Engineer: The target is an HTH LytTR-type domain-containing protein.

Target sequence: MPKGSFAEYNATTATQITFYYDNGHDETFSIPIPSAELAPLLSQLLNQAWLTFHLVDQTVMINMAKVEKVELKPPVMELEGEGIFLNSQRVTALHRGAVGRFKVTE

Starting minibinder: SEEEHKMAVLRFVIGYLPSVIAQAARMAREPEAGESEEERRRRIRELLRSAFSWARRILRKYFGDQ

Co-folded model of the target and the binder:
Amino acid sequence: MPKGSFAEYNATTATQITFYYDNGHDETFSIPIPSAELAPLLSQLLNQAWLTFHLVDQTVMINMAKVEKVELKPPVMELEGEGIFLNSQRVTALHRGAVGRFKVTE
Amino acid sequence: SEEEHKMAVLRFVIGYLPSVIAQAARMAREPEAGESEEERRRRIRELLRSAFSWARRILRKYFGDQ
């Protein structure tokens, strides 16, 4: 059962990567590398036309042209550079109060 | 186990490096518009150097001396 792994244990030895496809489906895979070690290869990894995952019972090949968004857990804190915004927050209805404290002067 | 995790790391690295080589080959065949031959060689060299440097570091971390 894949849920047997705890998030804290996964955070120290592995990185979860979730692919969101343009047909509305998503898949999550575990990469056996901590997120800090994965950071330097992310741009090269995500710029490939196809990614391949060898699982116990199958090989999955992902057409990256059909991927709209990628999420990584735990966060990749070592990622820096152009187009990378540190300390960002998602703005939702639950965060309206916090966002209101950062109002732009009118 | 620790031994199982080390082997999973090795399998990941072994699977990753061929994909980098394939990417380098595509870059050699498909230059970007306006790109000089020297610019293309530099991009390929950096891709390969970066990927193999990363792989060496990871394998040393899990299979090297403590």
């Amino acid at each position: 059962m894949p849920k047997g792994s705890f998030a804290e244990y996964n955070a120290t030895t592995a990185t979860q990567i979730t692919f969101y496809y343009d047909n509305g489906h998503d898949e999550t895979f575990s990469i056996p590398i901590p997120s800090a070690e994965l950071a330097p290869l992310l741009s090269q990894l995500l710029n490939q036309a196809w990614l391949t995952f060898h699982l116990v019972d199958q090989t999955v090949m992902i057409n990256m042209a059909k991927v709209e968004k990628v999420e990584l857990k735990p966060p990749v804190m070592e990622l820096e550079g152009e187009g990378i915004f540190l300390n960002s927050q998602r703005v939702t209805a639950l965060h309206r109060g916090a966002v209101g404290r950062f109002k732009v002067t009118e | 186990s620790e031994e199982e995790h080390k082997m999973a790391v090795l399998r990941f690295v072994i699977g990753y490096l061929p994909s980098v080589i394939a990417q380098a080959a595509r870059m050699a065949r498909e230059p970007e518009a306006g790109e000089s031959e020297e610019e293309r060689r530099r991009r390929i060299r950096e891709l390969l150097r970066s990927a193999f440097s990363w792989a060496r570091r990871i394998l040393r971390k899990y299979f090297g001396d403590q």

Analyst: Every structure and effect on binding here is computed rather than measured.

Engineer: With the starting binder as the template, determine whether binding rises after Y62M.

Analyst: No, predicted binding falls. Methionine replaces an aromatic ring and hydroxyl on the binder's second helix. Neither design docks reliably, so contacts cannot explain the drop.

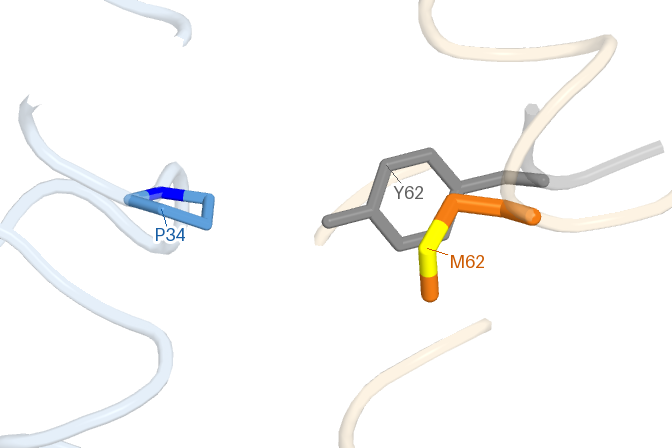
Y62M near target P34, with the old side chain gray, the new one orange and the target blue. In every panel, a dashed line is a polar contact in that particular model; the text counts only contacts that most of the models share.

Engineer: Could W54L/I58H give the binder a tighter hold?

Analyst: No, the modelled hold is looser. Helix 2 trades a large aromatic for leucine and a hydrophobic residue for a polar one, with no dependable placement before or after.

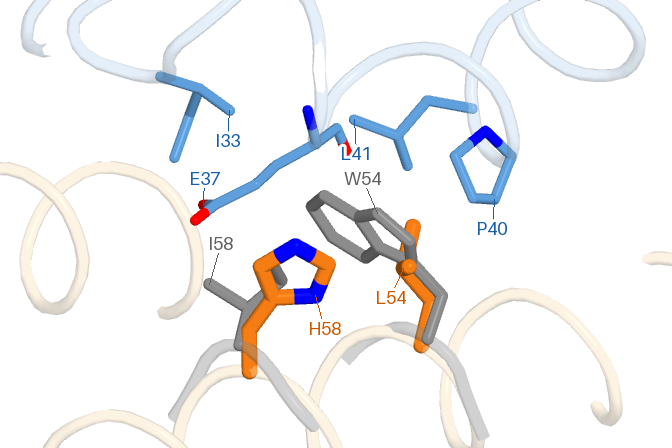
W54L/I58H with target I33, E37, P40 and L41.

Engineer: Tell me plainly whether H5R/A51G/R57Y helps or harms binding.

Analyst: It harms predicted binding. Glycine might destabilize helix 2, but the docking remains uncertain and no mutation can be singled out.

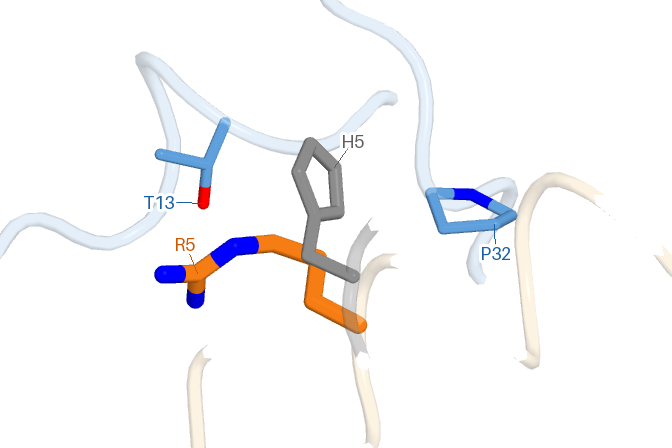
H5R beside target T13 and P32.

Engineer: Does binding rise after S50R?

Analyst: No, it stays about flat in the prediction. A long, positive side chain on helix 2 leaves the binder without a settled position.

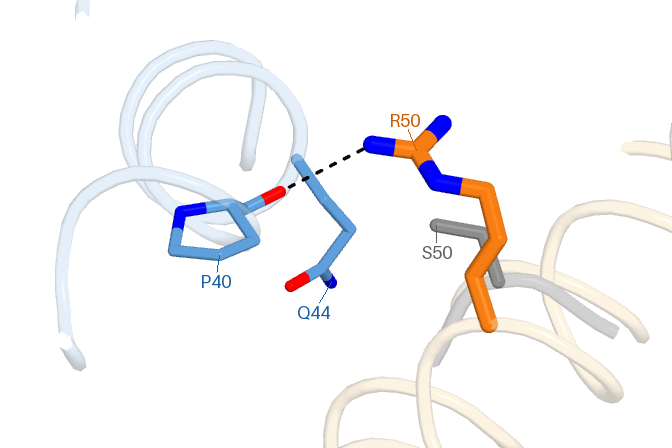
S50R near target P40 and Q44.

Engineer: Could L47Q/S50R tighten the hold?

Analyst: No, the computed hold stays similar. Also swapping a helix 2 leucine for polar glutamine leaves the docking unresolved. The starting design remains the template.

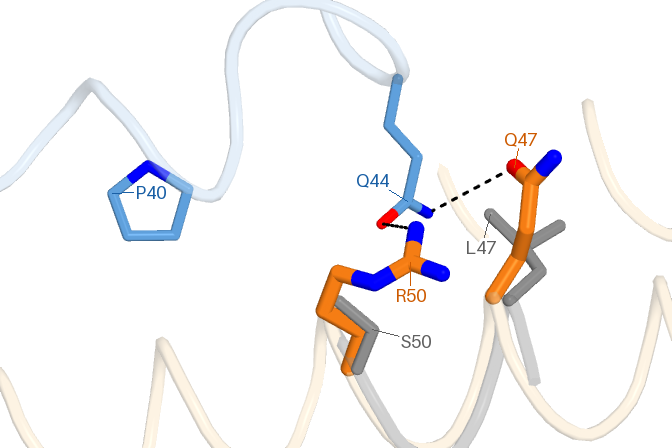
L47Q/S50R with target P40 and Q44.

Engineer: Does S19Q/L47Q/R57W help or harm?

Analyst: It helps predicted binding greatly and becomes the template. The binder now docks convincingly. On helix 1, Q19 lies against target T52 and hydrogen-bonds to its backbone, perhaps reaching where serine cannot. On helix 2, Q47 rests on target Q44 and bonds to it through its own backbone, while W57 covers target E37. The mutations share the credit, though L47Q brings no gain in the preceding variant.

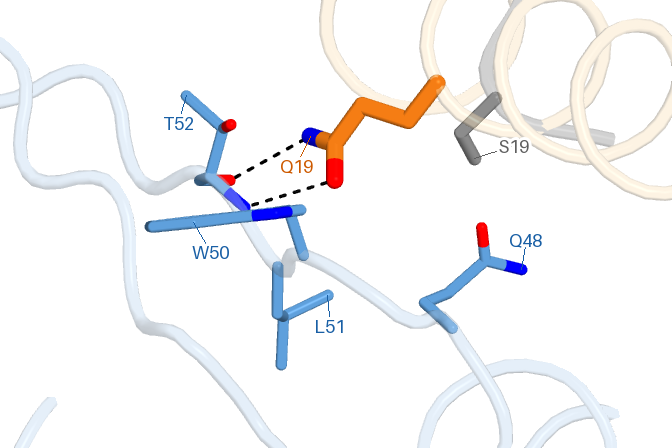
S19Q with target Q48, W50, L51 and T52.

Engineer: Determine whether binding rises after F12W/V20H/W57N.

Analyst: No, predicted binding falls sharply, and the docking becomes uncertain. In the template, F12 nestles against target I31, P32 and I33, V20 grazes target Q44 and Q48, and W57 covers target E37. Tryptophan may crowd the first patch, or asparagine may offer E37 too little surface.

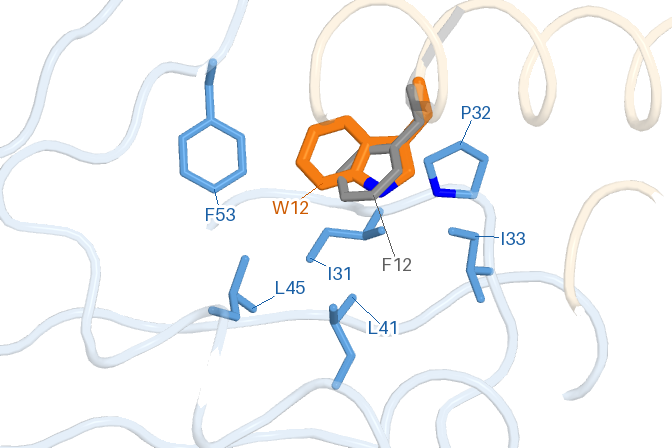
F12W among target I31, P32, I33, L41, L45 and F53.

Engineer: Could H5Y/V9Y/Q19N give a tighter hold?

Analyst: No, a far looser one is predicted, with no clear placement. The template's H5 hydrogen-bonds to the target backbone at T13 and P32, and its V9 skims target P32 and I33. Tyrosines may be too bulky there, and asparagine may fall short of target T52.

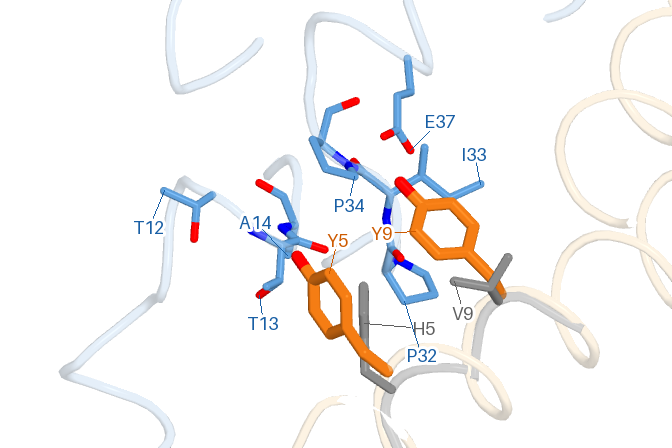
H5Y/V9Y laid onto the template's pose, near target T13, P32, I33 and P34.

Engineer: Tell me plainly whether S50R helps or harms this template.

Analyst: It helps in the prediction and is carried forward. Binder S50 has no consistent contact, whereas arginine brushes target P40 and Q44. Meanwhile, binder Y16 loses its hydrogen bond to Q44. These contacts hardly explain the gain, but the extra reach may matter only once the binder is docked.

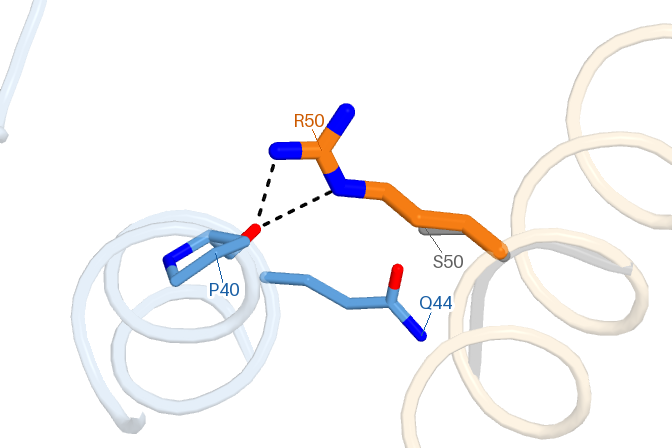
S50R beside target P40 and Q44.

Engineer: Does binding rise with A8I/Q19I?

Analyst: No, computed binding drops steeply, and the binder loses its defined position. Isoleucine may crowd target P32, where the small A8 sits. At binder position 19, it cannot reproduce glutamine's side-chain hydrogen bonding to target T52.

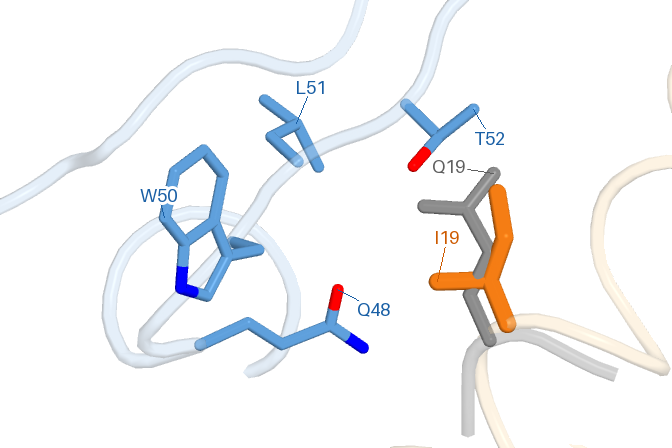
Q19I with target Q48, W50, L51 and T52.

Engineer: Could V9F/W54F strengthen the hold?

Analyst: No, the modelled hold is much looser and the docking unreliable. Binder V9 fits against target I33, where phenylalanine may be too large. Binder W54 spans target I33, P40 and L41 and hydrogen-bonds to the E37 backbone. Phenylalanine lacks the ring NH for that bond, though either mutation could be responsible.

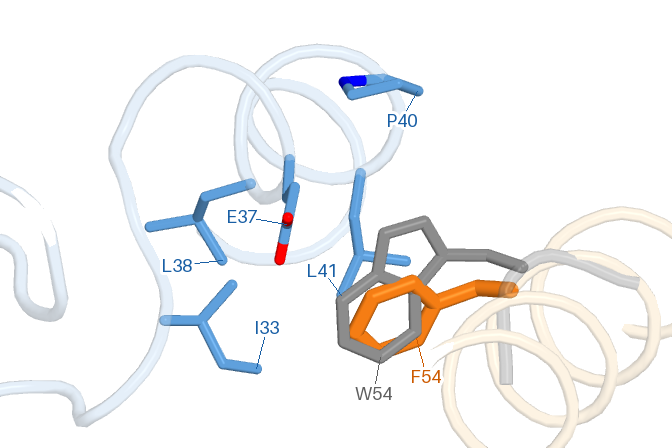
W54F laid onto the template's pose, with target I33, E37, L38, P40 and L41.

Engineer: Is G15A/R26F/A51L a help or a harm?

Analyst: A large harm to predicted binding. Binder position 26 loses its contact with target A49, while the bigger side chains gain nothing: 15 still only grazes target H54, and 51 target L41 and Q44. Binder H5 and Q47 also stop packing against target P32 and Q44, respectively, suggesting a shifted fit.

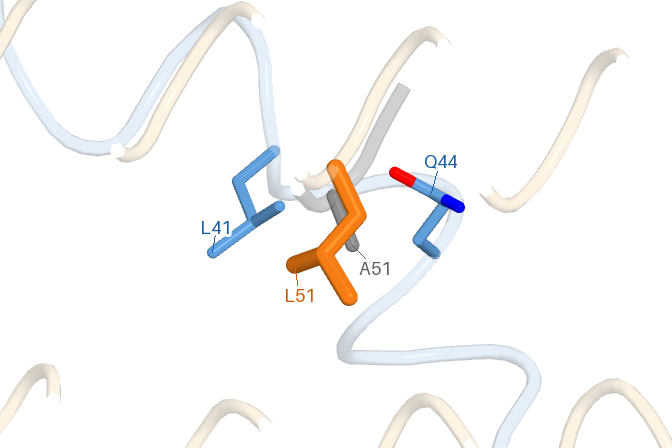
A51L near target L41 and Q44.

Engineer: Determine whether binding rises after P18E.

Analyst: No, it falls a long way in the prediction. Neither residue at this helix 1 position touches the target consistently. Binder Y16 loses its hydrogen bond to target Q48, and Q47 its packing against target Q44, although Q19 gains contact with target L51 and the A51 backbone bonds to Q44. Removing proline may reshape the helix and disturb its seating.

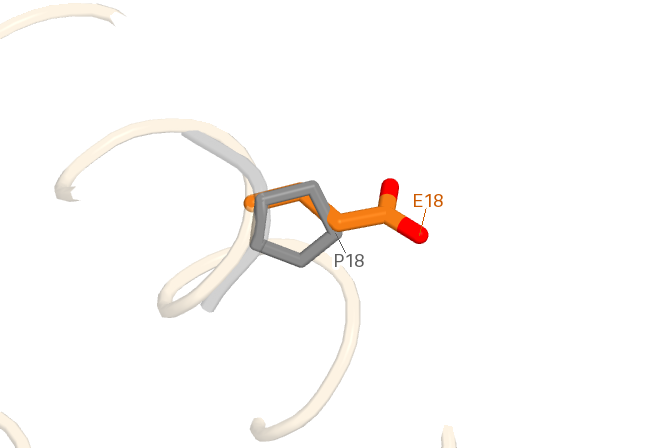
P18E, with no target residue close enough to draw.

Engineer: Could Y16V/P18E give a tighter hold?

Analyst: Yes, a tighter hold is predicted, and this becomes the template. Binder Y16 touches target L41 and L45 and bonds to Q48, while valine keeps only L45. Yet binder E18 now hydrogen-bonds to target H54, and Q19 to target Q48. Binder V9 adds target P32 and F12 adds target L38, though W54 leaves target I33.

Since P18E alone does badly, Y16V makes the difference in its presence, perhaps by giving helix 1 room to settle. Whether Y16V helps alone is unknown.

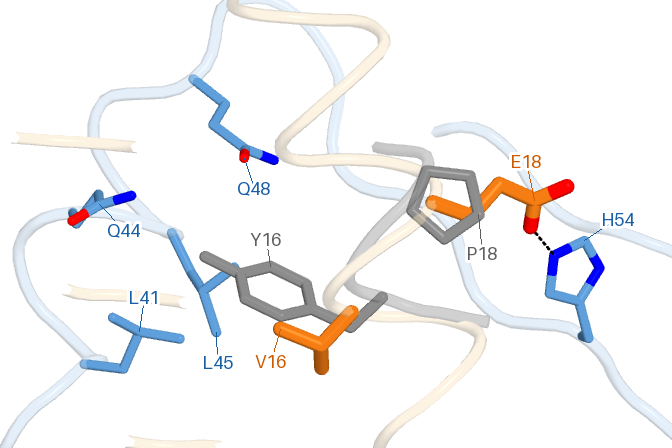
Y16V/P18E with target L41, Q44, L45, Q48 and H54.

Engineer: Tell me plainly whether H5R/Q23R helps or harms.

Analyst: It harms modelled binding. Binder R5 still touches target T13 but loses histidine's bond to the P32 backbone. Binder Q23 rests on target Q48 and bonds to the A49 backbone, whereas arginine merely skims Q44, N47 and Q48. Binder K61 also loses its packing against target E37. Arginine may be too long to make those backbone bonds.

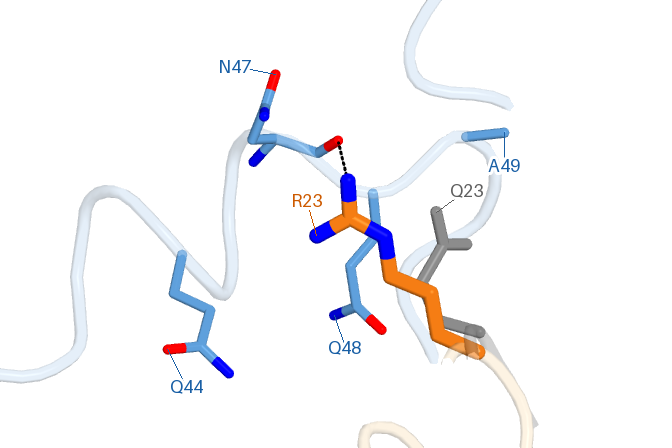
Q23R near target Q44, N47, Q48 and A49.

Engineer: Does binding rise after A8L/R26P/I58Y?

Analyst: No, predicted binding plunges, leaving no trustworthy placement. Binder A8 and I58 sit against target P32 and E37, respectively, where larger residues may clash. Binder R26 only brushes target A49 and W50, but proline could distort its helix.

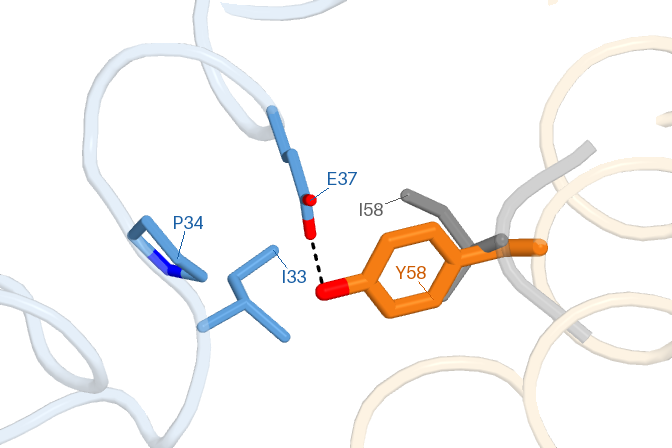
I58Y with target I33, P34 and E37.

Engineer: Could F12L/Q19M/K61I tighten the hold?

Analyst: No, the expected hold is far looser, and the docking is uncertain. Leucine offers less surface than binder F12 to target I31, P32, I33 and L38. Methionine lacks the amide that links binder Q19 to target Q48 and T52, and isoleucine cannot keep binder K61's salt bridge to target E37. Any of these could contribute.

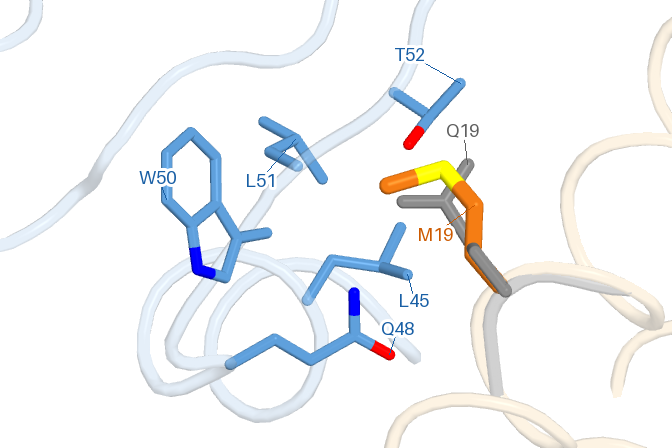
Q19M laid onto the template's pose, with target L45, Q48, W50, L51 and T52.

Engineer: Does R26H help or harm?

Analyst: Neither, really, in the prediction, so the template stays. Histidine gives up arginine's faint contact with target A49 and W50, suggesting that it matters little in this template.

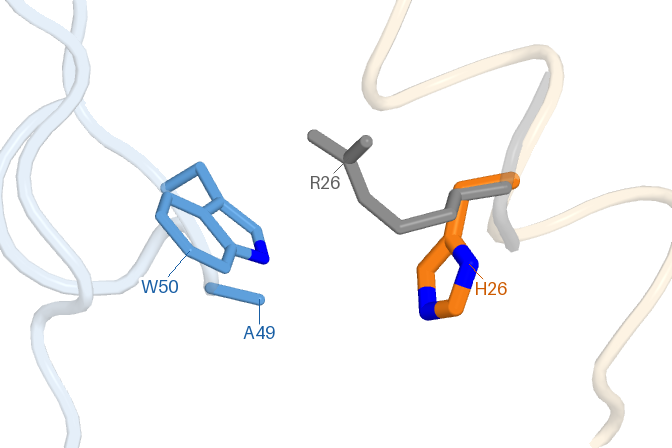
R26H near target A49 and W50.

Engineer: Which design is best overall?

Analyst: The one carrying Y16V/P18E/S19Q/L47Q/S50R/R57W, with a confidently modelled interface and far better predicted binding than the start.

Its sequence: SEEEHKMAVLRFVIGVLEQVIAQAARMAREPEAGESEEERRRRIREQLRRAFSWARWILRKYFGDQ

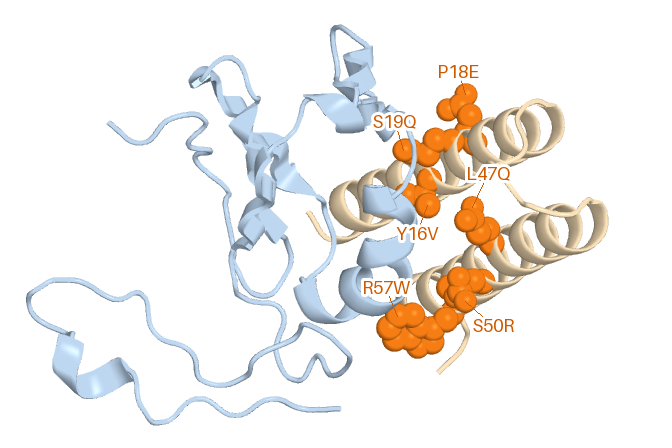
The whole final complex, with the target pale blue, the binder pale orange and side chains that differ from the start as orange spheres.

Engineer: What does this target want from a binder?

Analyst: The predictions favor two helices that combine hydrophobic packing with hydrogen bonds to the target's backbone. On helix 1, small A8 and V9 and aromatic F12 cover the patch around target P32 and I33. Binder H5, Q19 and Q23 supply polar groups that reach the backbone at target P32, T52 and A49, respectively. Compact V16 against target L45 goes together with acidic E18 facing target H54.

On helix 2, the favored arrangement puts polar Q47 at target Q44, and long R50, small A51 and aromatic W54 against target L41. Binder W54, W57, I58, K61 and Y62 surround target E37 with packing, hydrogen bonds and a positive charge.

The predictions disfavor E18 while Y16 remains, and methionine in place of Y62, at least in the starting design. Variants that enlarge binder positions 8, 9 or 51, or replace H5, F12, Q19 or W54, also fare worse, although those warnings all come from combined mutations.